Q: The target is HTH cro/C1-type domain-containing protein, and the binder is a minibinder.
Target sequence: MSDPLSASLAATLQAARLDQNLSANALAESSGVSRAMIGKIERGEAQPTAVLLGRLSAALGMTLSELIARAEHGDRRLVRAADQPTWTDPDTGYVRRAVSPSLGGPLELVEVVLPAGAEVAFPAHTYVLTHHQIWVLDGHLRFREGDVEHELDAGDCLQLGTPQPCAYVNPTGEPVRYLVALARRHA
Starting binder sequence: SMTFLDARRELTPEERRALLREEGPLEARQDRLEEAARAAGELDAEFERRLEQGFVDYLLEWREAYRAR

Here is the predicted structure of the unmutated complex.
Amino acid sequence: MSDPLSASLAATLQAARLDQNLSANALAESSGVSRAMIGKIERGEAQPTAVLLGRLSAALGMTLSELIARAEHGDRRLVRAADQPTWTDPDTGYVRRAVSPSLGGPLELVEVVLPAGAEVAFPAHTYVLTHHQIWVLDGHLRFREGDVEHELDAGDCLQLGTPQPCAYVNPTGEPVRYLVALARRHA
Amino acid sequence: SMTFLDARRELTPEERRALLREEGPLEARQDRLEEAARAAGELDAEFERRLEQGFVDYLLEWREAYRAR
């Protein structure tokens, strides 16, 4: 019996192939994965290795992580607020809520609450694959981008530039709430 | 003996999102796979097994590091 992820991978692979008008034979030629194996995967009859998925995703113009994320999303296009996963950073108390129903699509929305006085920093490579916009919903955010500091009040929106070391800083005595919109950079 | 998909399934939804934002090393591994396949056309079975283990090991190591943050 295939598990839910294997069944979702089968459907996702087939959909991606058909979206590009590729036959199983054509995908086999471009990926180097046999037509028989592609057939087994698309029928949910095999649990593919990362190597096989890496070859298939590359032939489809996708990263391995993108293919799997699309499969993990399933067909859900709506996620209720109560079902949106949250994560709290134990060191700073900063809370992320994954608003979007899918990580495999071209766009993701993340809501963040950054406590008073907190700071979270990220290295440049974290943002190499994505364009980011920051939209402050409530409170005040100081965003450090390389050597530049941006002061953002509620309603302000900043589109990030080329990837640089950055930090989200709340210098105030109140929490700040903001939305981060992430879109994949095209190669 | 743990497969890549098994290791992936053990991540929480939040961990999966975090990994996607930190996917550079997985992309680098995929790039090395593509480079090897282009050079050889067909991957040697032992080399393929080593690449597979590399993907699995990275995912497990990333997970432990992330949970320790």
């Amino acid at each position: 019996m295939s598990d839910p992820l294997s069944a979702s991978l089968a459907a996702t692979l087939q959909a991606a192939r058909l979206d590009q008008n590729l036959s199983a034979n054509a995908l086999a030629e471009s990926s180097g994965v046999s037509r028989a194996m592609i057939g087994k995967i698309e029928r949910g009859e095999a649990q593919p290795t990362a190597v096989l998925l890496g070859r298939l995703s590359a032939a489809l113009g996708m990263t391995l992580s993108e293919l799997i994320a699309r499969a993990e999303h399933g067909d859900r296009r709506l996620v209720r607020a109560a079902d949106q996963p949250t994560w709290t950073d134990p060191d700073t108390g900063y809370v992320r809520r994954a608003v979007s129903p899918s990580l495999g699509g071209p766009l993701e929305l993340v809501e963040v609450v950054l406590p008073a006085g907190a700071e979270v920093a990220f290295p440049a490579h974290t943002y190499v694959l994505t364009h980011h916009q920051i939209w402050v919903l409530d409170g005040h955010l100081r965003f450090r981008e390389g050597d530049v500091e941006h002061e953002l009040d509620a309603g302000d929106c900043l589109q990030l530039g080329t990837p640089q070391p950055c930090a989200y800083v709340n210098p105030t005595g109140e929490p700040v709430r903001y939305l981060v919109a992430l879109a994949r950079r095209h190669a | 003996s743990m497969t890549f998909l098994d290791a992936r399934r053990e991540l929480t939804p939040e961990e999966r999102r975090a990994l996607l934002r930190e996917e550079g090393p997985l992309e680098a591994r995929q790039d090395r796979l593509e480079e090897a396949a282009r050079a050889a056309g067909e991957l040697d079975a032992e080399f393929e097994r080593r690449l597979e283990q590399g993907f699995v090991d990275y995912l497990l190591e990333w997970r432990e590091a992330y949970r320790a943050r």
What should a reader know about the labels?

A: Each verdict on binding rests on a model's predicted score for the interface, and the structures are computed too; nothing here is measured.

Q: The first variant carries two mutations, Q30F on the binder's helix 2 and Y66K on helix 3. Gln30 hydrogen-bonds to target Ser57 and to the backbone of Gly54 and Leu64, and Tyr66 hydrogen-bonds to target Arg96. What happens?

A: The modelled interaction gets much weaker, so the starting design remains the incumbent. The model finds no placement it trusts, so the new contacts can't be read. Phe30 cannot make the hydrogen bonds of Gln30, and Lys66 would bring a positive charge towards positively charged Arg96. Either could plausibly hurt, but the pair is tested only together.

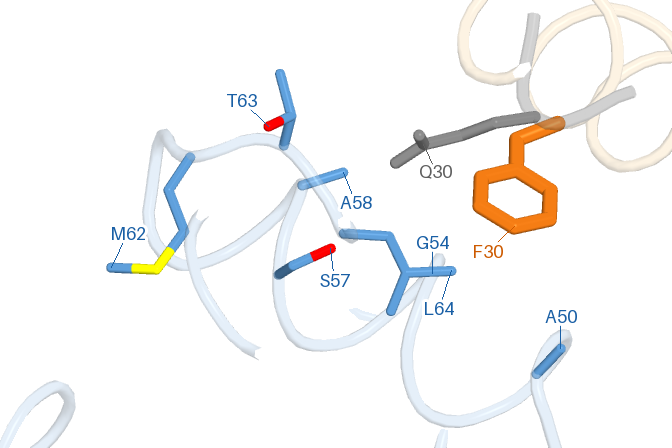
Close-up of Q30F, with the old side chain in gray, the new one in orange and target residues in blue, including Gly54, Ser57, Thr63 and Leu64. These views use one predicted model apiece and draw its polar contacts as dashes; the text counts only contacts that most of the models share.

Q: Next is L26F, also on helix 2. Leu26 makes only a glancing contact with target Ser65. What does a larger, aromatic side chain do there?

A: It is predicted to be beneficial, and L26F is carried forward. Yet Phe26 itself has no steady contact with the target. The binder's pose shifts instead: Glu27 now hydrogen-bonds to Ser65, side chain and backbone, and Glu34 forms a salt bridge with Arg55, while Gln30 gives up its bonds to Gly54 and Ser57. The benefit seems to be indirect, and the contacts don't show how Phe26 brings it about.

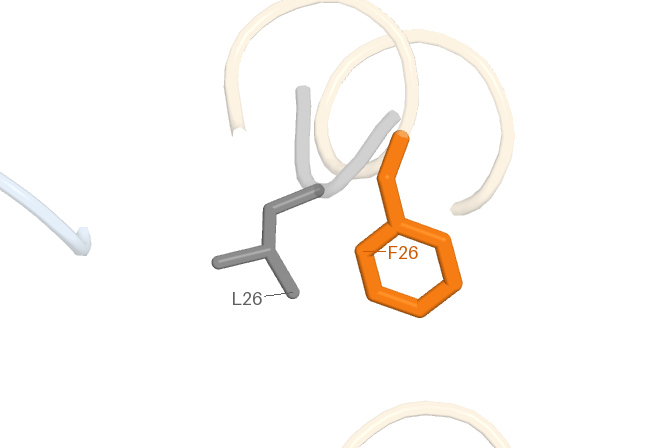
Close-up of L26F on the binder, with no target residue near enough to be drawn.

Q: On helix 3, Glu48 forms a salt bridge with target Arg55. What if its charge is reversed, with E48K?

A: This variant underperforms the incumbent in silico by a wide margin, and Glu48 stays. No reliable pose comes back, so the explanation has to lean on the old contact. Lysine would replace an attraction to Arg55 with a repulsion between two positive charges, which is a likely reason for the drop.

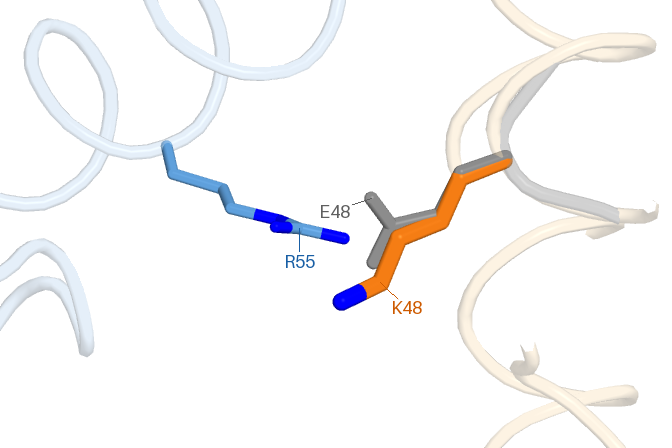
Close-up of E48K beside target Arg55.

Q: Now R8M, on helix 1. Arg8 packs on target Ile68 and forms a salt bridge with target Glu72. Methionine has no charge to offer Glu72.

A: Even so, R8M is predicted to bind more tightly than the incumbent and takes its place. Met8 only grazes the target's Leu5 and Ile68, and the pose shifts again. Binder Phe4 now packs on Leu53, Leu20 on Ile68 and Arg17 on His73, while Glu34 loses its salt bridge with Arg55. Arg38 also moves away from Arg55, a neighbour of like charge. With so much changing at once, the contacts don't settle which change matters.

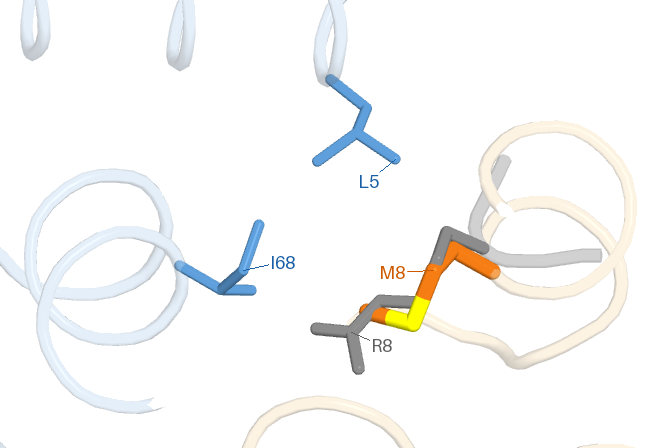
Close-up of R8M beside target Leu5 and Ile68.

Q: The next variant pairs R16Y on helix 2 with E48V on helix 3. Arg16 has a salt bridge with target Glu72; Glu48 has one with Arg55 and also packs on target Val51.

A: The pair is predicted to be strongly deleterious, and neither mutation is kept. Again the model settles on no dependable pose. Both replacements are uncharged, so both salt bridges would be lost, which may account for the result. How much each mutation contributes can't be told from this variant.

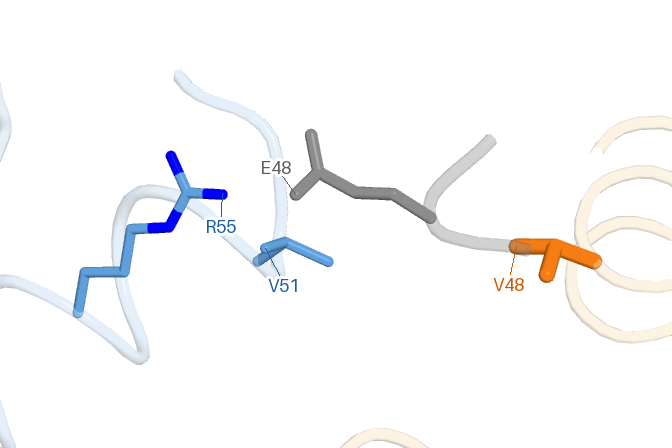
Close-up of E48V beside target Val51 and Arg55.

Q: Back to position 8, where the incumbent has methionine. What does M8Y do?

A: It is predicted to be harmful, and Met8 stays. That is surprising from the local view, because Tyr8 packs on target Leu5, Ile68 and Glu72 and hydrogen-bonds to Glu72, far more than Met8 manages. Elsewhere, Phe4 loses its packing on Leu53, and Arg16 and Leu20 lose theirs on Glu72. Those losses may outweigh the gain, but the contacts alone don't prove it.

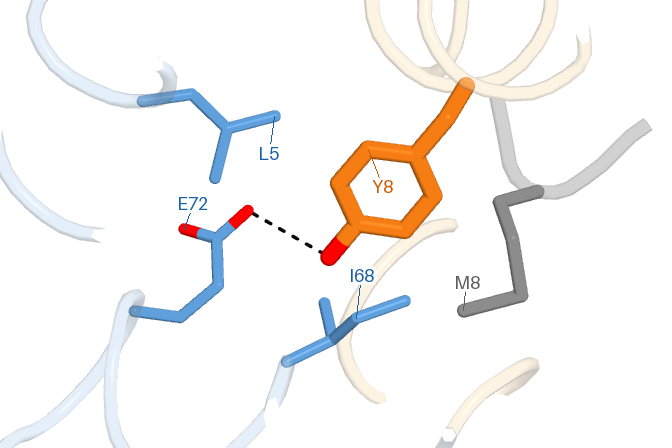
Close-up of M8Y beside target Leu5, Ile68 and Glu72.

Q: Phe55, on helix 3, packs on target Ala50. F55Y adds just one hydroxyl group to the ring. Is that tolerated?

A: No: the modelled interaction gets much weaker, and phenylalanine is retained. Tyr55 still packs on Ala50 and even reaches Leu64, but the pose shifts, and both Phe4 and Phe26 lose contacts. One plausible reason is that the surface here, formed by Ala50, Val51 and Leu64, is greasy and offers little to a polar hydroxyl.

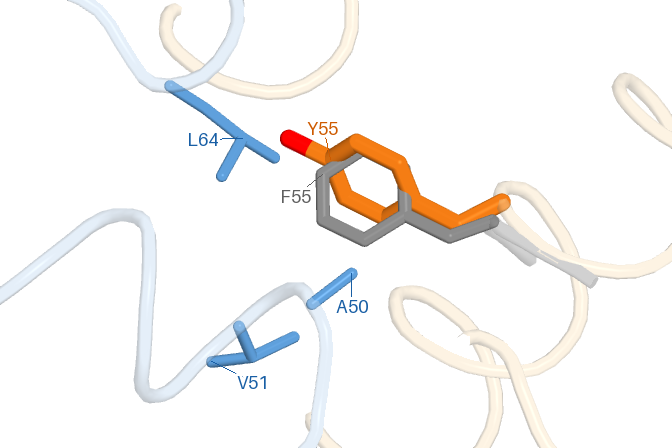
Close-up of F55Y beside target Ala50, Val51 and Leu64.

Q: What about R32Q on helix 2, which swaps a charged side chain for a neutral one?

A: It is predicted to be neutral, so the incumbent stands. Neither Arg32 nor Gln32 has a steady contact with the target, which fits the lack of any real change.

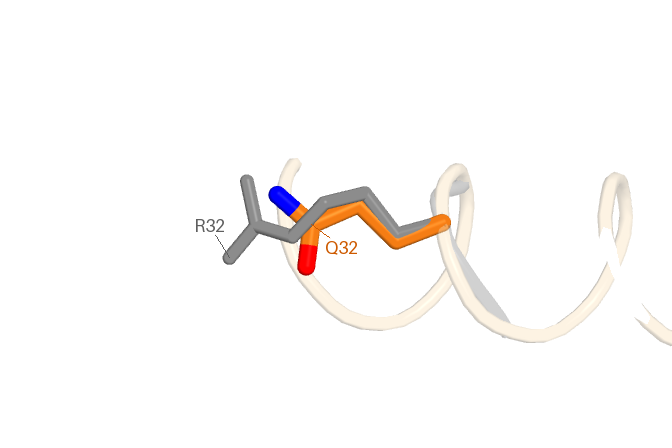
Close-up of R32Q on the binder, with no target residue near enough to be drawn.

Q: Another pair: R17N on helix 2 and Y66D on helix 3. Arg17 packs on target His73, while Tyr66 packs on and hydrogen-bonds to target Arg96.

A: Together they are predicted to bind more weakly, and both are dropped. Asn17 exchanges packing for a hydrogen bond to His73. Asp66 has no steady contact, despite a charge opposite to that of Arg96, although binder Glu23 picks up a salt bridge with that arginine. Losing Tyr66's contacts may be the cost, but the two mutations are not separated.

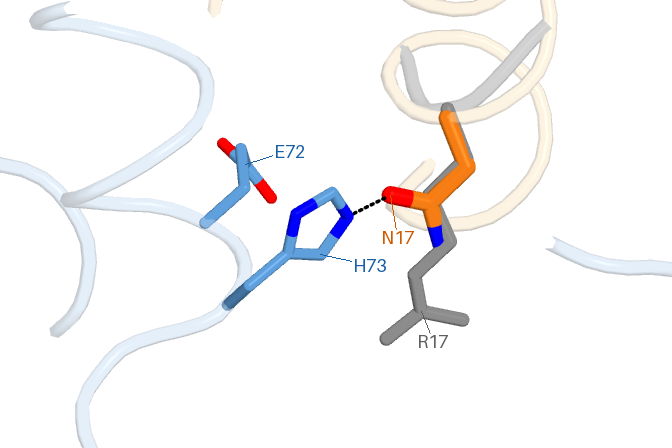
Close-up of R17N beside target Glu72 and His73.

Q: Leu51, on helix 3, packs on target Val51. Would a much bigger hydrophobic side chain, L51W, cover more of the surface?

A: Apparently not: L51W is predicted to be severely harmful, and Leu51 is kept. The model gives no pose worth trusting for Trp51. Since both side chains are hydrophobic, size is the likelier problem, with tryptophan perhaps too bulky for the space beside Val51.

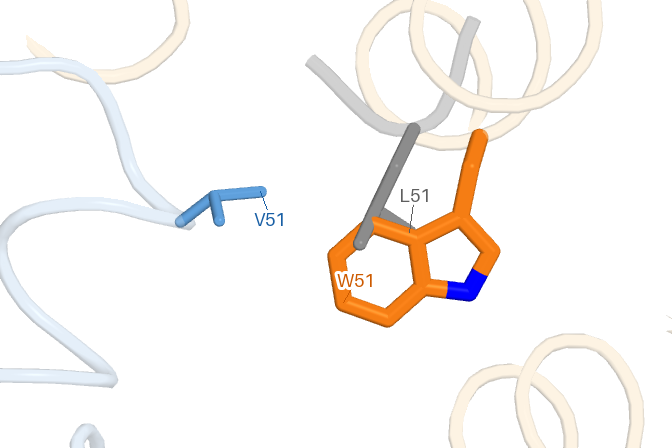
Close-up of L51W beside target Val51.

Q: Glu27, on helix 2, packs on target Thr63 and hydrogen-bonds to Ser65 and to the backbone of Leu64 and Ser65. What does E27M do?

A: The variant falls far below the incumbent in silico, and Glu27 remains. Methionine is similar in length but has no carboxylate, so it can't replace that set of hydrogen bonds. This probably explains the drop, though without a confident pose the new contacts remain unknown.

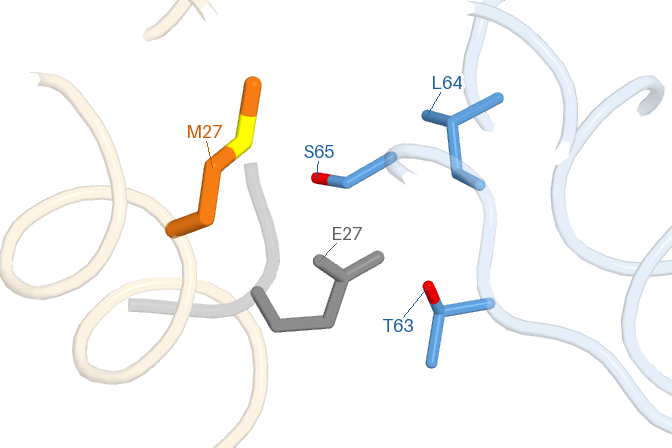
Close-up of E27M beside target Thr63, Leu64 and Ser65.

Q: M8Y returns, this time with E23M on helix 2. Glu23 has a salt bridge with target Arg184.

A: This pair outperforms the incumbent in silico, and both mutations are carried forward. Tyr8 again packs on Leu5, Ile68 and Glu72 and hydrogen-bonds to Glu72. Met23 gives up the salt bridge and packs on Ser65 instead, while Glu27 gains packing on Leu64 and Ser65 as the pose shifts. M8Y alone is predicted to be harmful on this same background, so the improvement depends on E23M being present. Whether E23M would do as well without Tyr8 is untested.

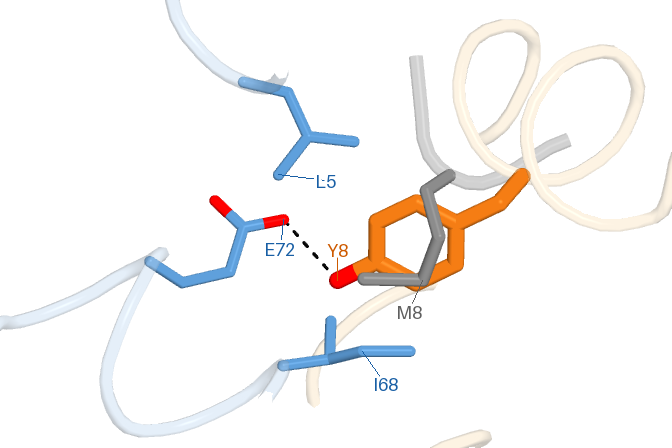
Close-up of M8Y, from the variant that also carries E23M, beside target Leu5, Ile68 and Glu72.

Q: Arg16 still has its salt bridge with target Glu72. What does R16L change?

A: It is predicted to be deleterious, so the arginine stays. Leu16 still packs on Glu72 but can't pair with its negative charge, and that lost attraction is the likely reason. Glu27 also loses its packing on Leu64.

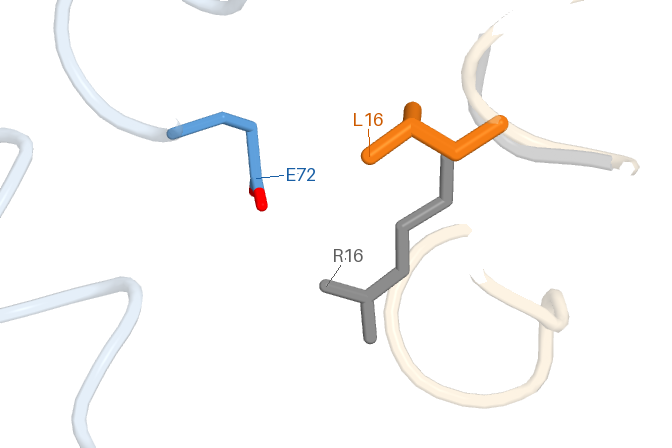
Close-up of R16L beside target Glu72.

Q: Position 48 again, with a gentler mutation: E48Q keeps the shape and drops the charge.

A: The predicted binding is essentially unchanged, and the incumbent keeps Glu48. Gln48 replaces the salt bridge to Arg55 with a hydrogen bond. It seems that a polar partner without a positive charge is enough for Arg55 here.

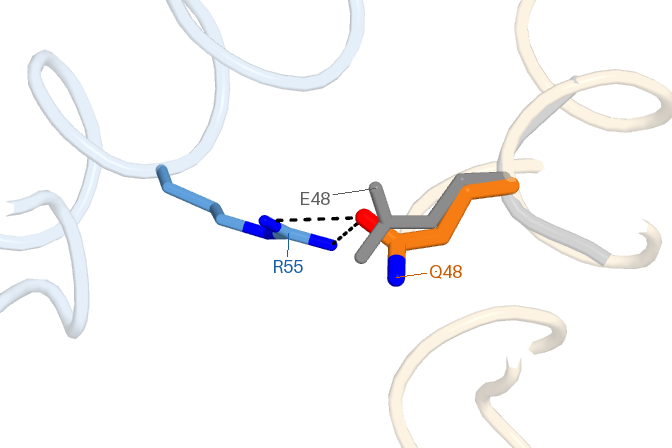
Close-up of E48Q beside target Arg55.

Q: And E52L, on helix 3? Glu52 packs on target Thr49 and Ala50 and hydrogen-bonds to the backbone of Ala50 and Val51.

A: The modelled interaction gets weaker, and Glu52 is retained. Leu52 still packs on Thr49 and Val51 but can't form those backbone hydrogen bonds, which probably matter more here than extra hydrophobic surface.

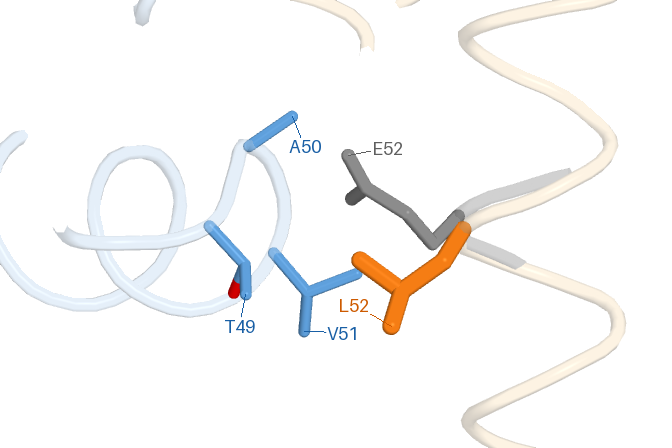
Close-up of E52L beside target Thr49, Ala50 and Val51.

Q: Which design finishes as the best?

A: It is the variant that combines L26F, M8Y and E23M, with tyrosine at position 8 where the start has arginine. It is predicted to bind far more tightly than the starting design.
Final binder sequence: SMTFLDAYRELTPEERRALLREMGPFEARQDRLEEAARAAGELDAEFERRLEQGFVDYLLEWREAYRAR

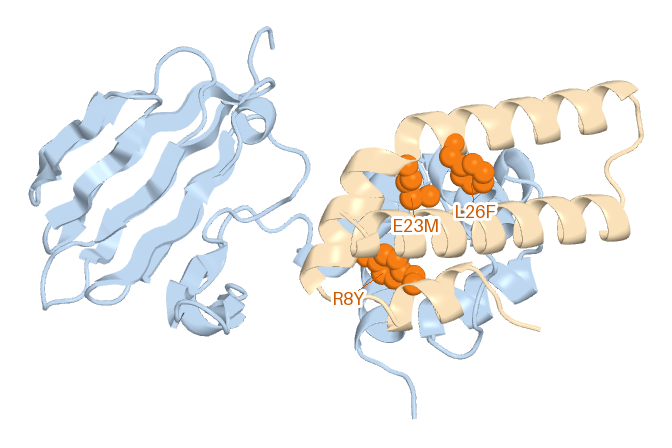
The whole final complex, with the target in pale blue, the binder in pale orange and the side chains that differ from the start as orange spheres.

Q: What, then, does this target want from a binder?

A: The predictions favor a hydrophobic core edged with well-placed charges. On helix 3, Phe55 covers target Ala50, Val51 and Leu64, and Leu51 packs on Val51; a hydroxyl at 55 or a tryptophan at 51 is best avoided. Glu52 and Glu27 should keep the carboxylates that hydrogen-bond to the target's backbone, since a hydrophobic replacement is predicted to hurt at either position.

Charges should complement the target's. Arg16 suits Glu72, and position 48 needs a side chain that can bond to Arg55: glutamate and glutamine do about equally well, while lysine is strongly disfavored. Position 32 touches nothing and tolerates change.

Other lessons are less certain. Tyr8 is favored alongside Met23 but not alongside Glu23, so those positions are best chosen together. Phe26 helps without steady contact of its own. Gln30, Arg17 and Tyr66 look worth keeping, but they are changed only in pairs, so their separate worth is unknown.